Nanobody substitutions against a phage protein from Bacilli

The starting design is a nanobody (VHH) that lays all three CDR loops against an acidic, mostly helical face of its target, a phage protein from Bacilli. All structures and binding outcomes here are predicted, not measured.

Target: MIEDVEKLAMLYDRVMENLQEFSMPAEEQIKKLKGFPVADEVASDFSDITLNYAKELFENAWITLEQYQQFLNIDEKLDDMSKDKELWCEEALRNASEWEKCREAGAELLTSLGY

Starting design: EVQLVESGGGLVQPGGSLRLSCAASGFTRSTRSLGWFRQAPGQEREFVAWIRGYEVGIYYSDSAKGRFTISRDNAKNTVYLQMNSLKPEDTGVYFCAKPSSRDWSNLEFASWGQGTQVTVSS

Predicted complex (target, then binder):
Amino acid sequence: MIEDVEKLAMLYDRVMENLQEFSMPAEEQIKKLKGFPVADEVASDFSDITLNYAKELFENAWITLEQYQQFLNIDEKLDDMSKDKELWCEEALRNASEWEKCREAGAELLTSLGY
Amino acid sequence: EVQLVESGGGLVQPGGSLRLSCAASGFTRSTRSLGWFRQAPGQEREFVAWIRGYEVGIYYSDSAKGRFTISRDNAKNTVYLQMNSLKPEDTGVYFCAKPSSRDWSNLEFASWGQGTQVTVSS
Repeated sequence: MIEDVEKLAMLYDRVMENLQEFSMPAEEQIKKLKGFPVADEVASDFSDITLNYAKELFENAWITLEQYQQFLNIDEKLDDMSKDKELWCEEALRNASEWEKCREAGAELLTSLGY
Repeated sequence: EVQLVESGGGLVQPGGSLRLSCAASGFTRSTRSLGWFRQAPGQEREFVAWIRGYEVGIYYSDSAKGRFTISRDNAKNTVYLQMNSLKPEDTGVYFCAKPSSRDWSNLEFASWGQGTQVTVSS
């Protein structure tokens, strides 16, 4: 339906925008979100918003199961990271391998989605 | 698909306290971030407080700051709003919400509870 397509296109655009932010260099994330707890903002946008939109896109066949699984893998990584309180500061966002892997996974997903 | 149920509203005197609860039931971990909004009669909904999913990001409106405290309980899907030093202007229906964007003032595609009435009157 036309309304369904317009909604899905809007969701797709927001997923792409959020995923670009999630995947950009840490210094760019920090500059963009200056004054906020950057790690939590980036991760929460993914877990709360991006992942839900990806699910809806998958259910409507706008992305593949393999692509949706990549979103789920990132969410699982973030959930594991939530157990280590030292990962949630700007220093960790810059330097921890866990965050570097998150950004790399996001960039791979962007490439898969045609970015 | 997330269902949000508010409770804890009531009638209190100015200067009193209430604790609101938001129980989230849902199918996914995506219910981690939750916020509170309120609506007085004849007014638009306004932001009160927001807690982000990894609990470092906690935000308050100017009217709530210093008087209200948002928190999570040990069950990850329940969020509280402790409201102290209540004033008549705090009267309204309080909604728990899951916003659809980082801009918590943007309510497009937000998921809402039914609301709980808070009345502050002498």

Numbering runs sequentially along each chain, not by an antibody scheme. In CDR1, R29, R32 and S33 between them engage target D75, D79 and D48. CDR2 hydrogen-bonds through its backbone to target D40 and S44, while R52 pairs with target E41 and D45, and Y54 rests against target L78 and W88. From CDR3, R102 reaches target E21, E41 and D45. Each variant is built on the template, meaning the best design so far, and substitutions always refer to the binder.

1. E55S+W104S. Binder E55 hydrogen-bonds to target D40 through its backbone, and W104 in CDR3 has no consistent partner. Compared with the template, this variant shows a large loss of predicted affinity. It cannot be placed reliably on the target. The old contacts don't explain the loss, since serine keeps the same backbone groups.

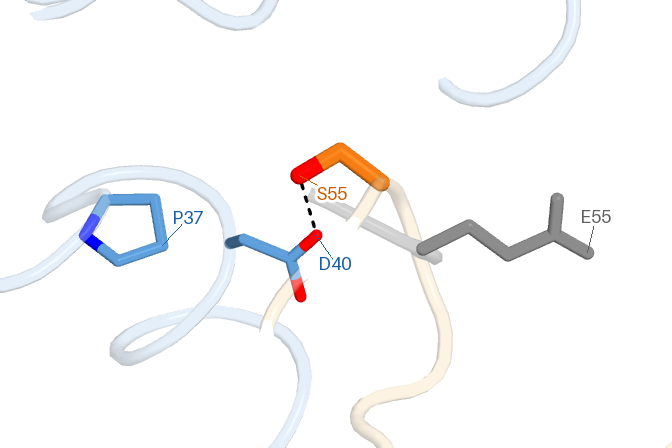
E55S beside target P37 and D40, with the old side chain in gray, the new one in orange and target residues in blue. Here and below, any dashes link polar atoms that lie close in one sampled model; the discussion ignores those that don't recur across predictions.

2. R52Y+W104S. Binder R52 lies against target E41 and S44 and forms salt bridges with E41 and D45, while W104 makes no lasting contact. Prediction places the pair far below the template. No dependable binding mode emerges. Removing a positive charge from between two carboxylates is a plausible cause, but W104S is in both variants so far and could also be responsible.

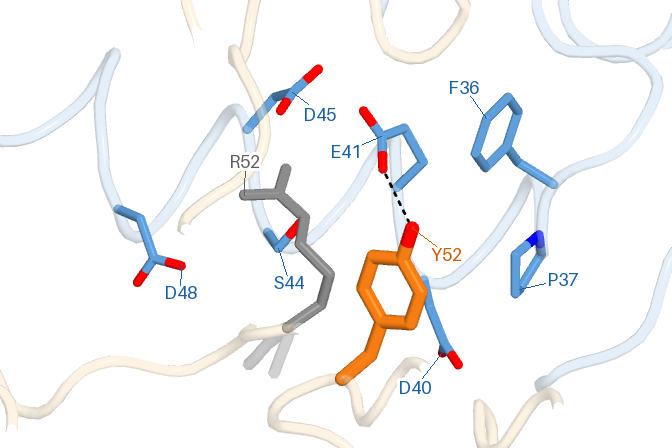
R52Y with target E41, S44, D45 and their neighbors.

3. R32N+S33A. Binder R32 pairs with target D79, both residues bond to target D48 through their backbones, and the S33 hydroxyl also bonds to D48. The result is a predicted affinity loss. The model leaves the new arrangement uncertain. Asparagine lacks the charge and alanine the hydroxyl, so either could loosen the hold of CDR1 on these aspartates.

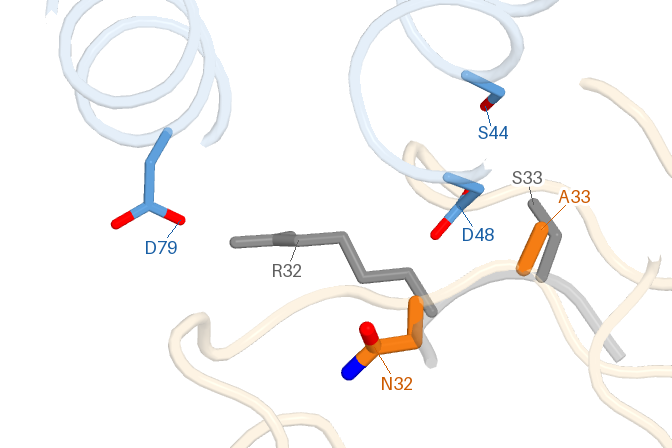
R32N+S33A near target S44, D48 and D79.

4. R32H+R52Y+E108Y. Binder R32 bridges to target D79 and R52 to target E41 and D45, while E108 in CDR3 only grazes target M10. Relative to the template, modelled affinity falls sharply. There is no trustworthy structure to inspect. Giving up two arginines against an acidic surface probably hurts, though the three effects can't be separated.

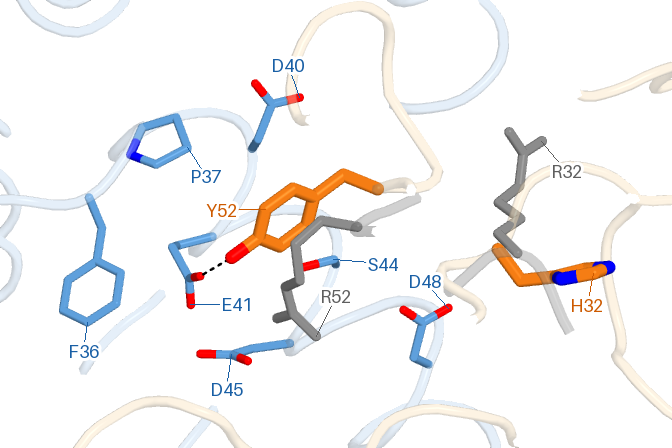
R32H and R52Y with target E41, D45 and D48.

5. T31R+R32H+S101G. Binder T31 in CDR1 brushes target D48, R32 holds target D48 and D79, and S101 in CDR3 just reaches target I49. The calculation ranks this variant above the template, and all three substitutions carry forward. R31 now forms a salt bridge with target D79 and leans on S82, H32 only skims target D48, and binder R29 adds packing against target D75. The likely reading is that the neighboring position takes over the D79 pairing with better geometry, although no substitution is tested alone.

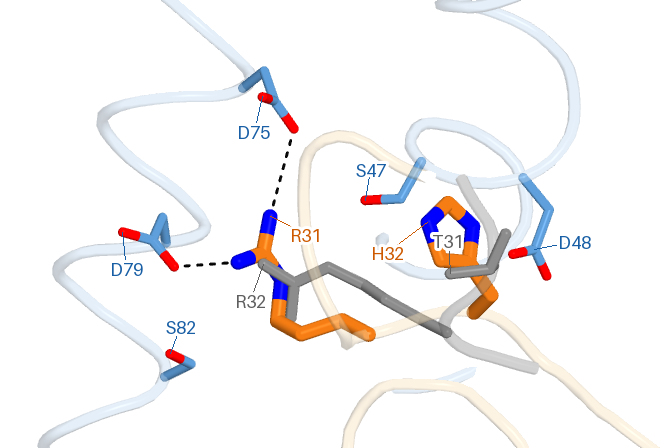
T31R and R32H near target D48, D79 and S82, with the old binder laid onto the new pose.

6. R52Y+G53A. In the new template, binder R52 pairs with target D48 as well as E41 and D45, and the G53 backbone bonds to target S44. This variant gives a large predicted loss of affinity. Its position on the target is unresolved. Tyrosine cannot replace those salt bridges, and an added methyl may crowd the loop where it runs close to the helix.

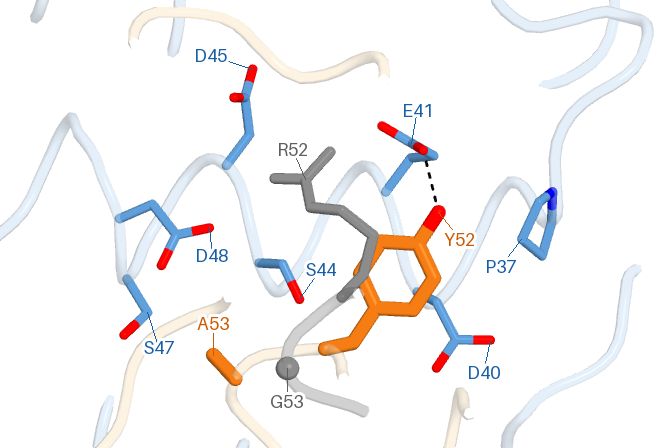
R52Y+G53A beside target E41, S44, D45 and D48.

7. E55S+S100N. Both old residues use their backbones, E55 bonding to target D40 and S100 in CDR3 to target R14. Against the template, the binder carrying this pair gains predicted affinity, so both are kept. S55 retains the D40 bond, and N100 hydrogen-bonds to target Y53 in place of the R14 contact. The amide's new partner may help, as may removing a negative charge near D40. That E55S is tolerated here points suspicion at W104S in variant 1, though the background differs.

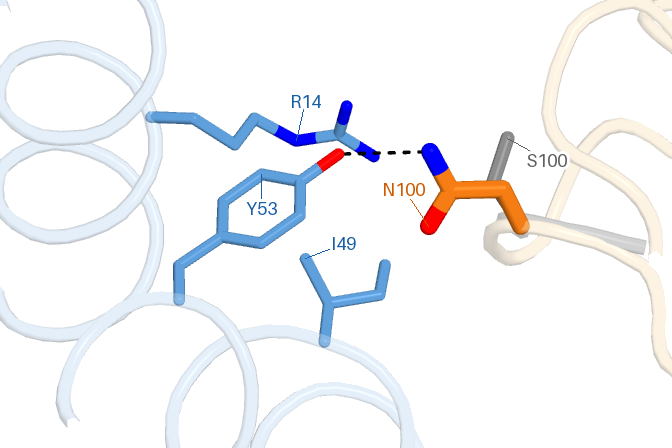
S100N with target R14, I49 and Y53.

8. D103L+N106L. Neither of these CDR3 residues has a persistent contact with the target. Modelling puts the variant above the template, and it becomes the new one. Neither leucine settles against the target, so direct contacts don't explain the gain. An effect on loop shape, or one less negative charge near an acidic protein, is possible.

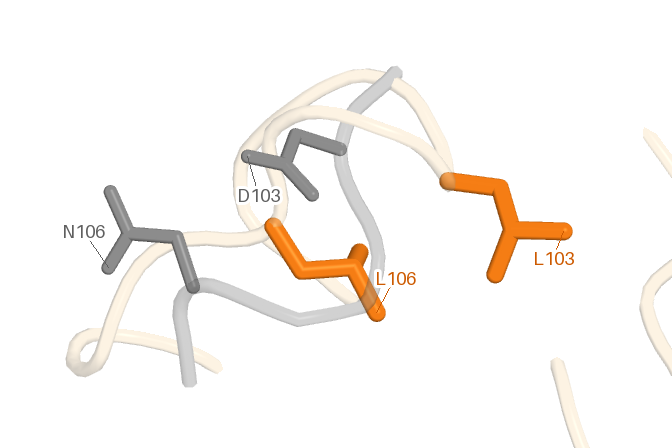
D103L+N106L, with no target residue close enough to be drawn.

9. R52Y+W104I. Binder R52 bridges to target E41, D45 and D48, and in this template W104 nestles against target L33, F36 and E41. The outcome is a steep drop in predicted affinity. The binder shifts, with Y52 lying against target P37, D40 and E41 and hydrogen-bonding to E41. I104 touches target F36 and makes a backbone bond to E41, while binder G53 and Y54 lose their backbone bonds. New contacts from binder S33 and S55 apparently cannot make up for the missing salt bridges and the smaller side chain at 104.

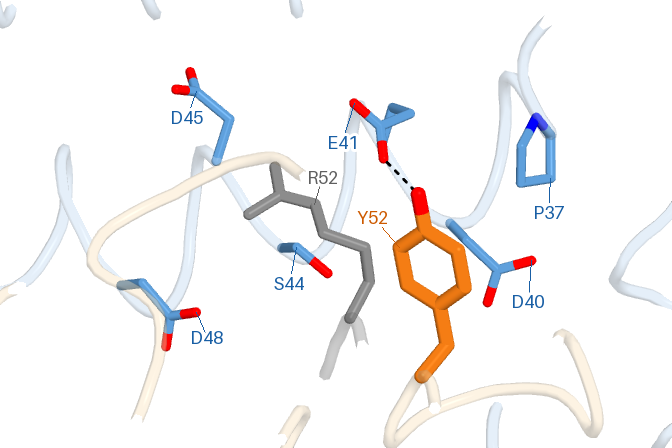
R52Y among target P37, D40, E41, D45 and D48.

10. R29F+R52Y. Binder R29 packs and pairs with target D75 and D79, while R52 serves the target's E41, D45 and D48 cluster. Compared with the template, computed affinity is much lower. The binder again moves, F29 finds no stable partner, and Y52 sits by target P37, D40 and E41. Binder R31 picks up target D75 but lets go of S82. Neutral rings seem poor replacements for arginines facing carboxylates.

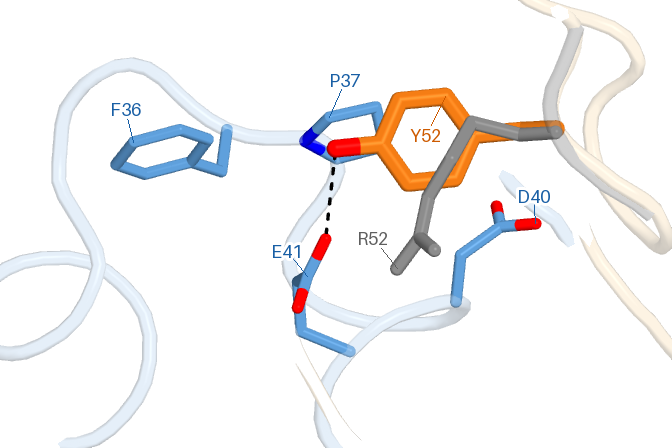
R52Y near target F36, P37, D40 and E41, with the old binder laid onto the new pose.

11. R52Q+G101E. Binder R52 holds the same acidic cluster, and G101 lightly touches target R14 and I49. Prediction ranks this variant far below the template. No convincing complex forms in the model. Glutamine can hydrogen-bond but is uncharged, and glutamate adds a negative charge next to binder R102, so both plausibly weaken the attraction to this face.

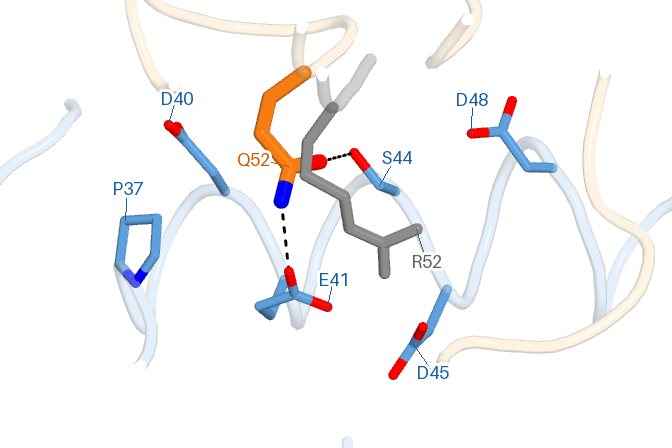
R52Q with target E41, S44, D45 and D48.

12. Y54N+G57V. Binder Y54 packs among target D40, A43, S44, L78, S82 and W88 and hydrogen-bonds to S47. Its backbone and that of G57 both bond to target D40. This pair leads to a large predicted affinity loss. The docking is too uncertain to read. Asparagine probably leaves much of the ring's space empty, and branched valine may distort the backbone around D40.

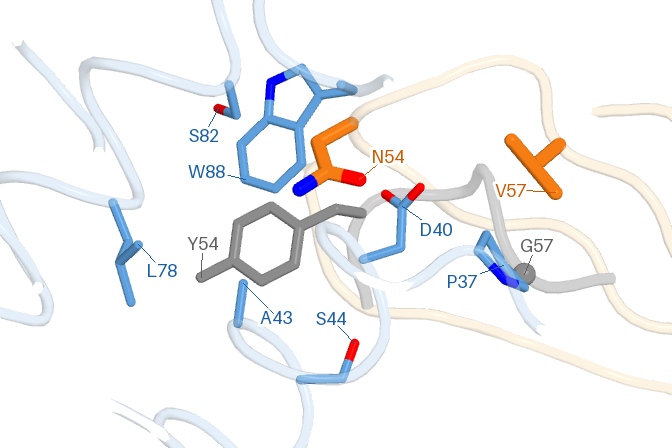
Y54N+G57V near target D40, A43, L78 and W88.

13. R29N+Y54H+V56K. Binder R29 pairs with target D75 and D79, and Y54 covers the patch around target L78. V56 rests on target P37, D40 and W88, with a backbone bond to D40. Next to the template, the variant is expected to bind far more weakly. The model settles on no clear placement. Lost salt bridges, a smaller ring and a lysine in a partly nonpolar spot could each contribute.

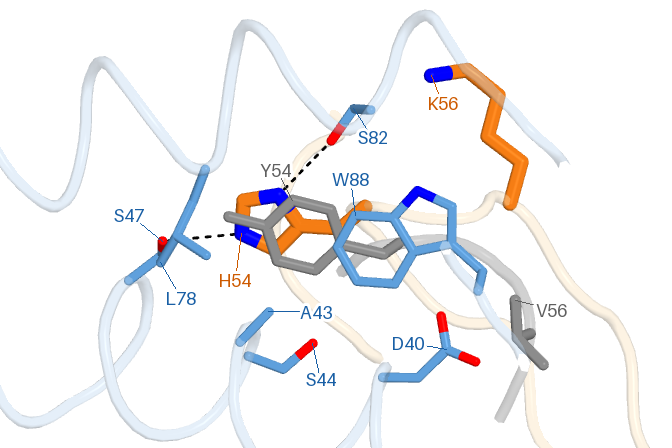
Y54H and V56K beside target D40, S47, L78 and W88.

14. S33H+Y59I. Binder S33 bonds to target D48 through both backbone and hydroxyl, while Y59 in CDR2 leans on target F36 and hydrogen-bonds to E41. The calculation puts this variant far beneath the template. Its contacts can't be assigned with confidence. Histidine may be too bulky for the serine's place, and isoleucine offers neither an aromatic ring nor a hydroxyl.

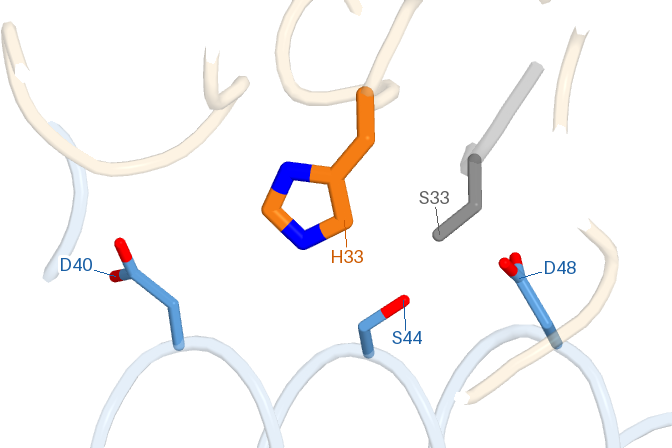
S33H with target D40, S44 and D48.

15. G53N+R102K. The binder's G53 backbone bonds to target S44. R102 bridges target E21, E41 and D45, packs against L33 and bonds to the E41 backbone. The variant yields a large loss in modelled affinity. K102 keeps only the E21 and D45 salt bridges. N53 retains the S44 bond and adds one to target D48, but binder S33 loses its backbone bond to D48 and R29 loses target D79. Lysine probably cannot span as many partners as arginine's broad guanidinium group, and N53 may displace CDR1.

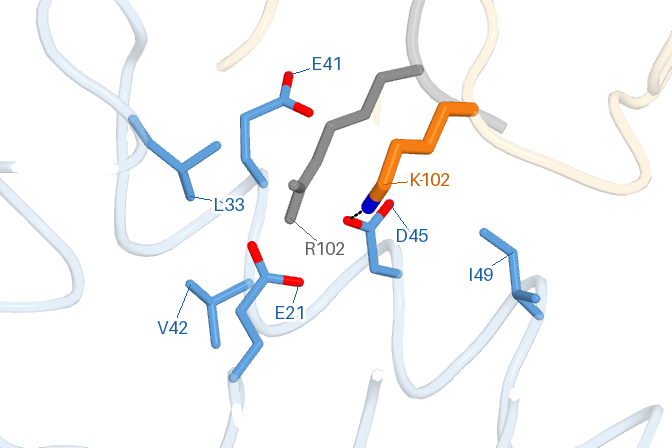
R102K among target E21, L33, E41 and D45.

16. R29L+R31K. Binder R29 pairs with target D75 and D79, and R31 pairs with D79 while bonding to and packing against target S82. In comparison with the template, predicted affinity is lower. L29 has no regular contact, but K31 bridges both D75 and D79. Binder H32 gains a bond to the target S47 backbone, while K98 loses its bond to the target D48 backbone. Lysine covering both aspartates may be why the loss is milder than most.

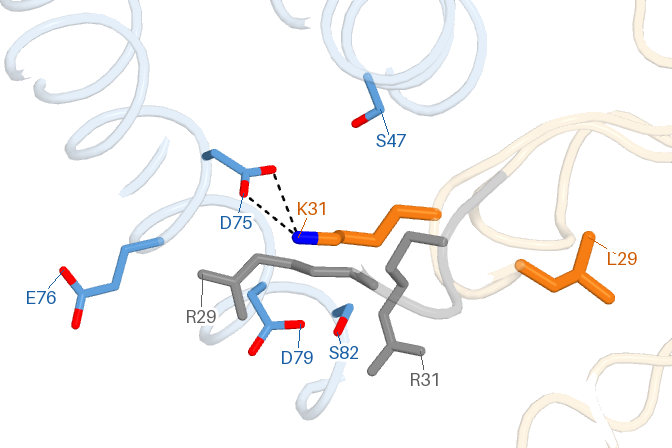
R29L+R31K near target D75, D79 and S82.

The best design overall is variant 8, which carries T31R+R32H+E55S+S100N+S101G+D103L+N106L. It is predicted to bind far better than the starting design, and its interface is modelled with confidence.

Final design: EVQLVESGGGLVQPGGSLRLSCAASGFTRSRHSLGWFRQAPGQEREFVAWIRGYSVGIYYSDSAKGRFTISRDNAKNTVYLQMNSLKPEDTGVYFCAKPNGRLWSLLEFASWGQGTQVTVSS

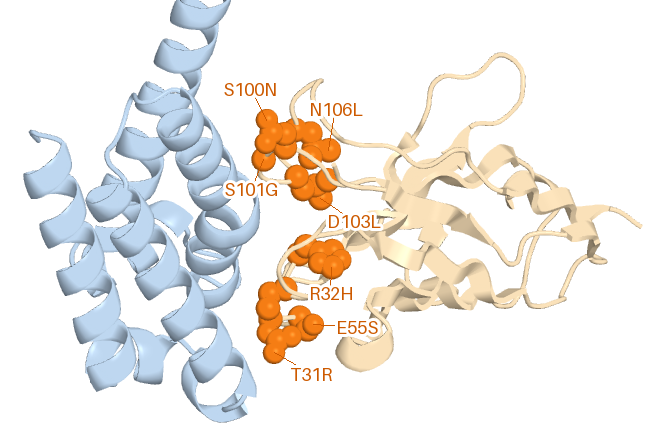
The whole final complex, with the target in pale blue, the binder in pale orange and side chains that differ from the start as orange spheres.

For this target, the predictions favor arginines placed against its clusters of carboxylates. Binder R52 serves target E41, D45 and D48, R102 serves target E21, E41 and D45, and R29 and R31 together cover target D75 and D79. They also favor aromatic side chains on the less polar patches, with Y54 against target L78 and W88, and Y59 and W104 against target F36. Small residues at binder 53, 55 and 57, with valine at 56, suit the backbone bonds to target D40 and S44, while polar S33 and N100 bond to target D48 and Y53 respectively. The leucines at binder 103 and 106 are favored as a pair without any clear interface role.

The predictions argue against neutral replacements for R52, lysine at 102, smaller side chains at the aromatic positions, extra bulk at 33, 53 or 57, and added negative charge near the interface. Every variant lacking R52 is predicted to fare far worse, which makes it the most consistent warning. Since each variant combines substitutions, these single-position preferences remain inferences.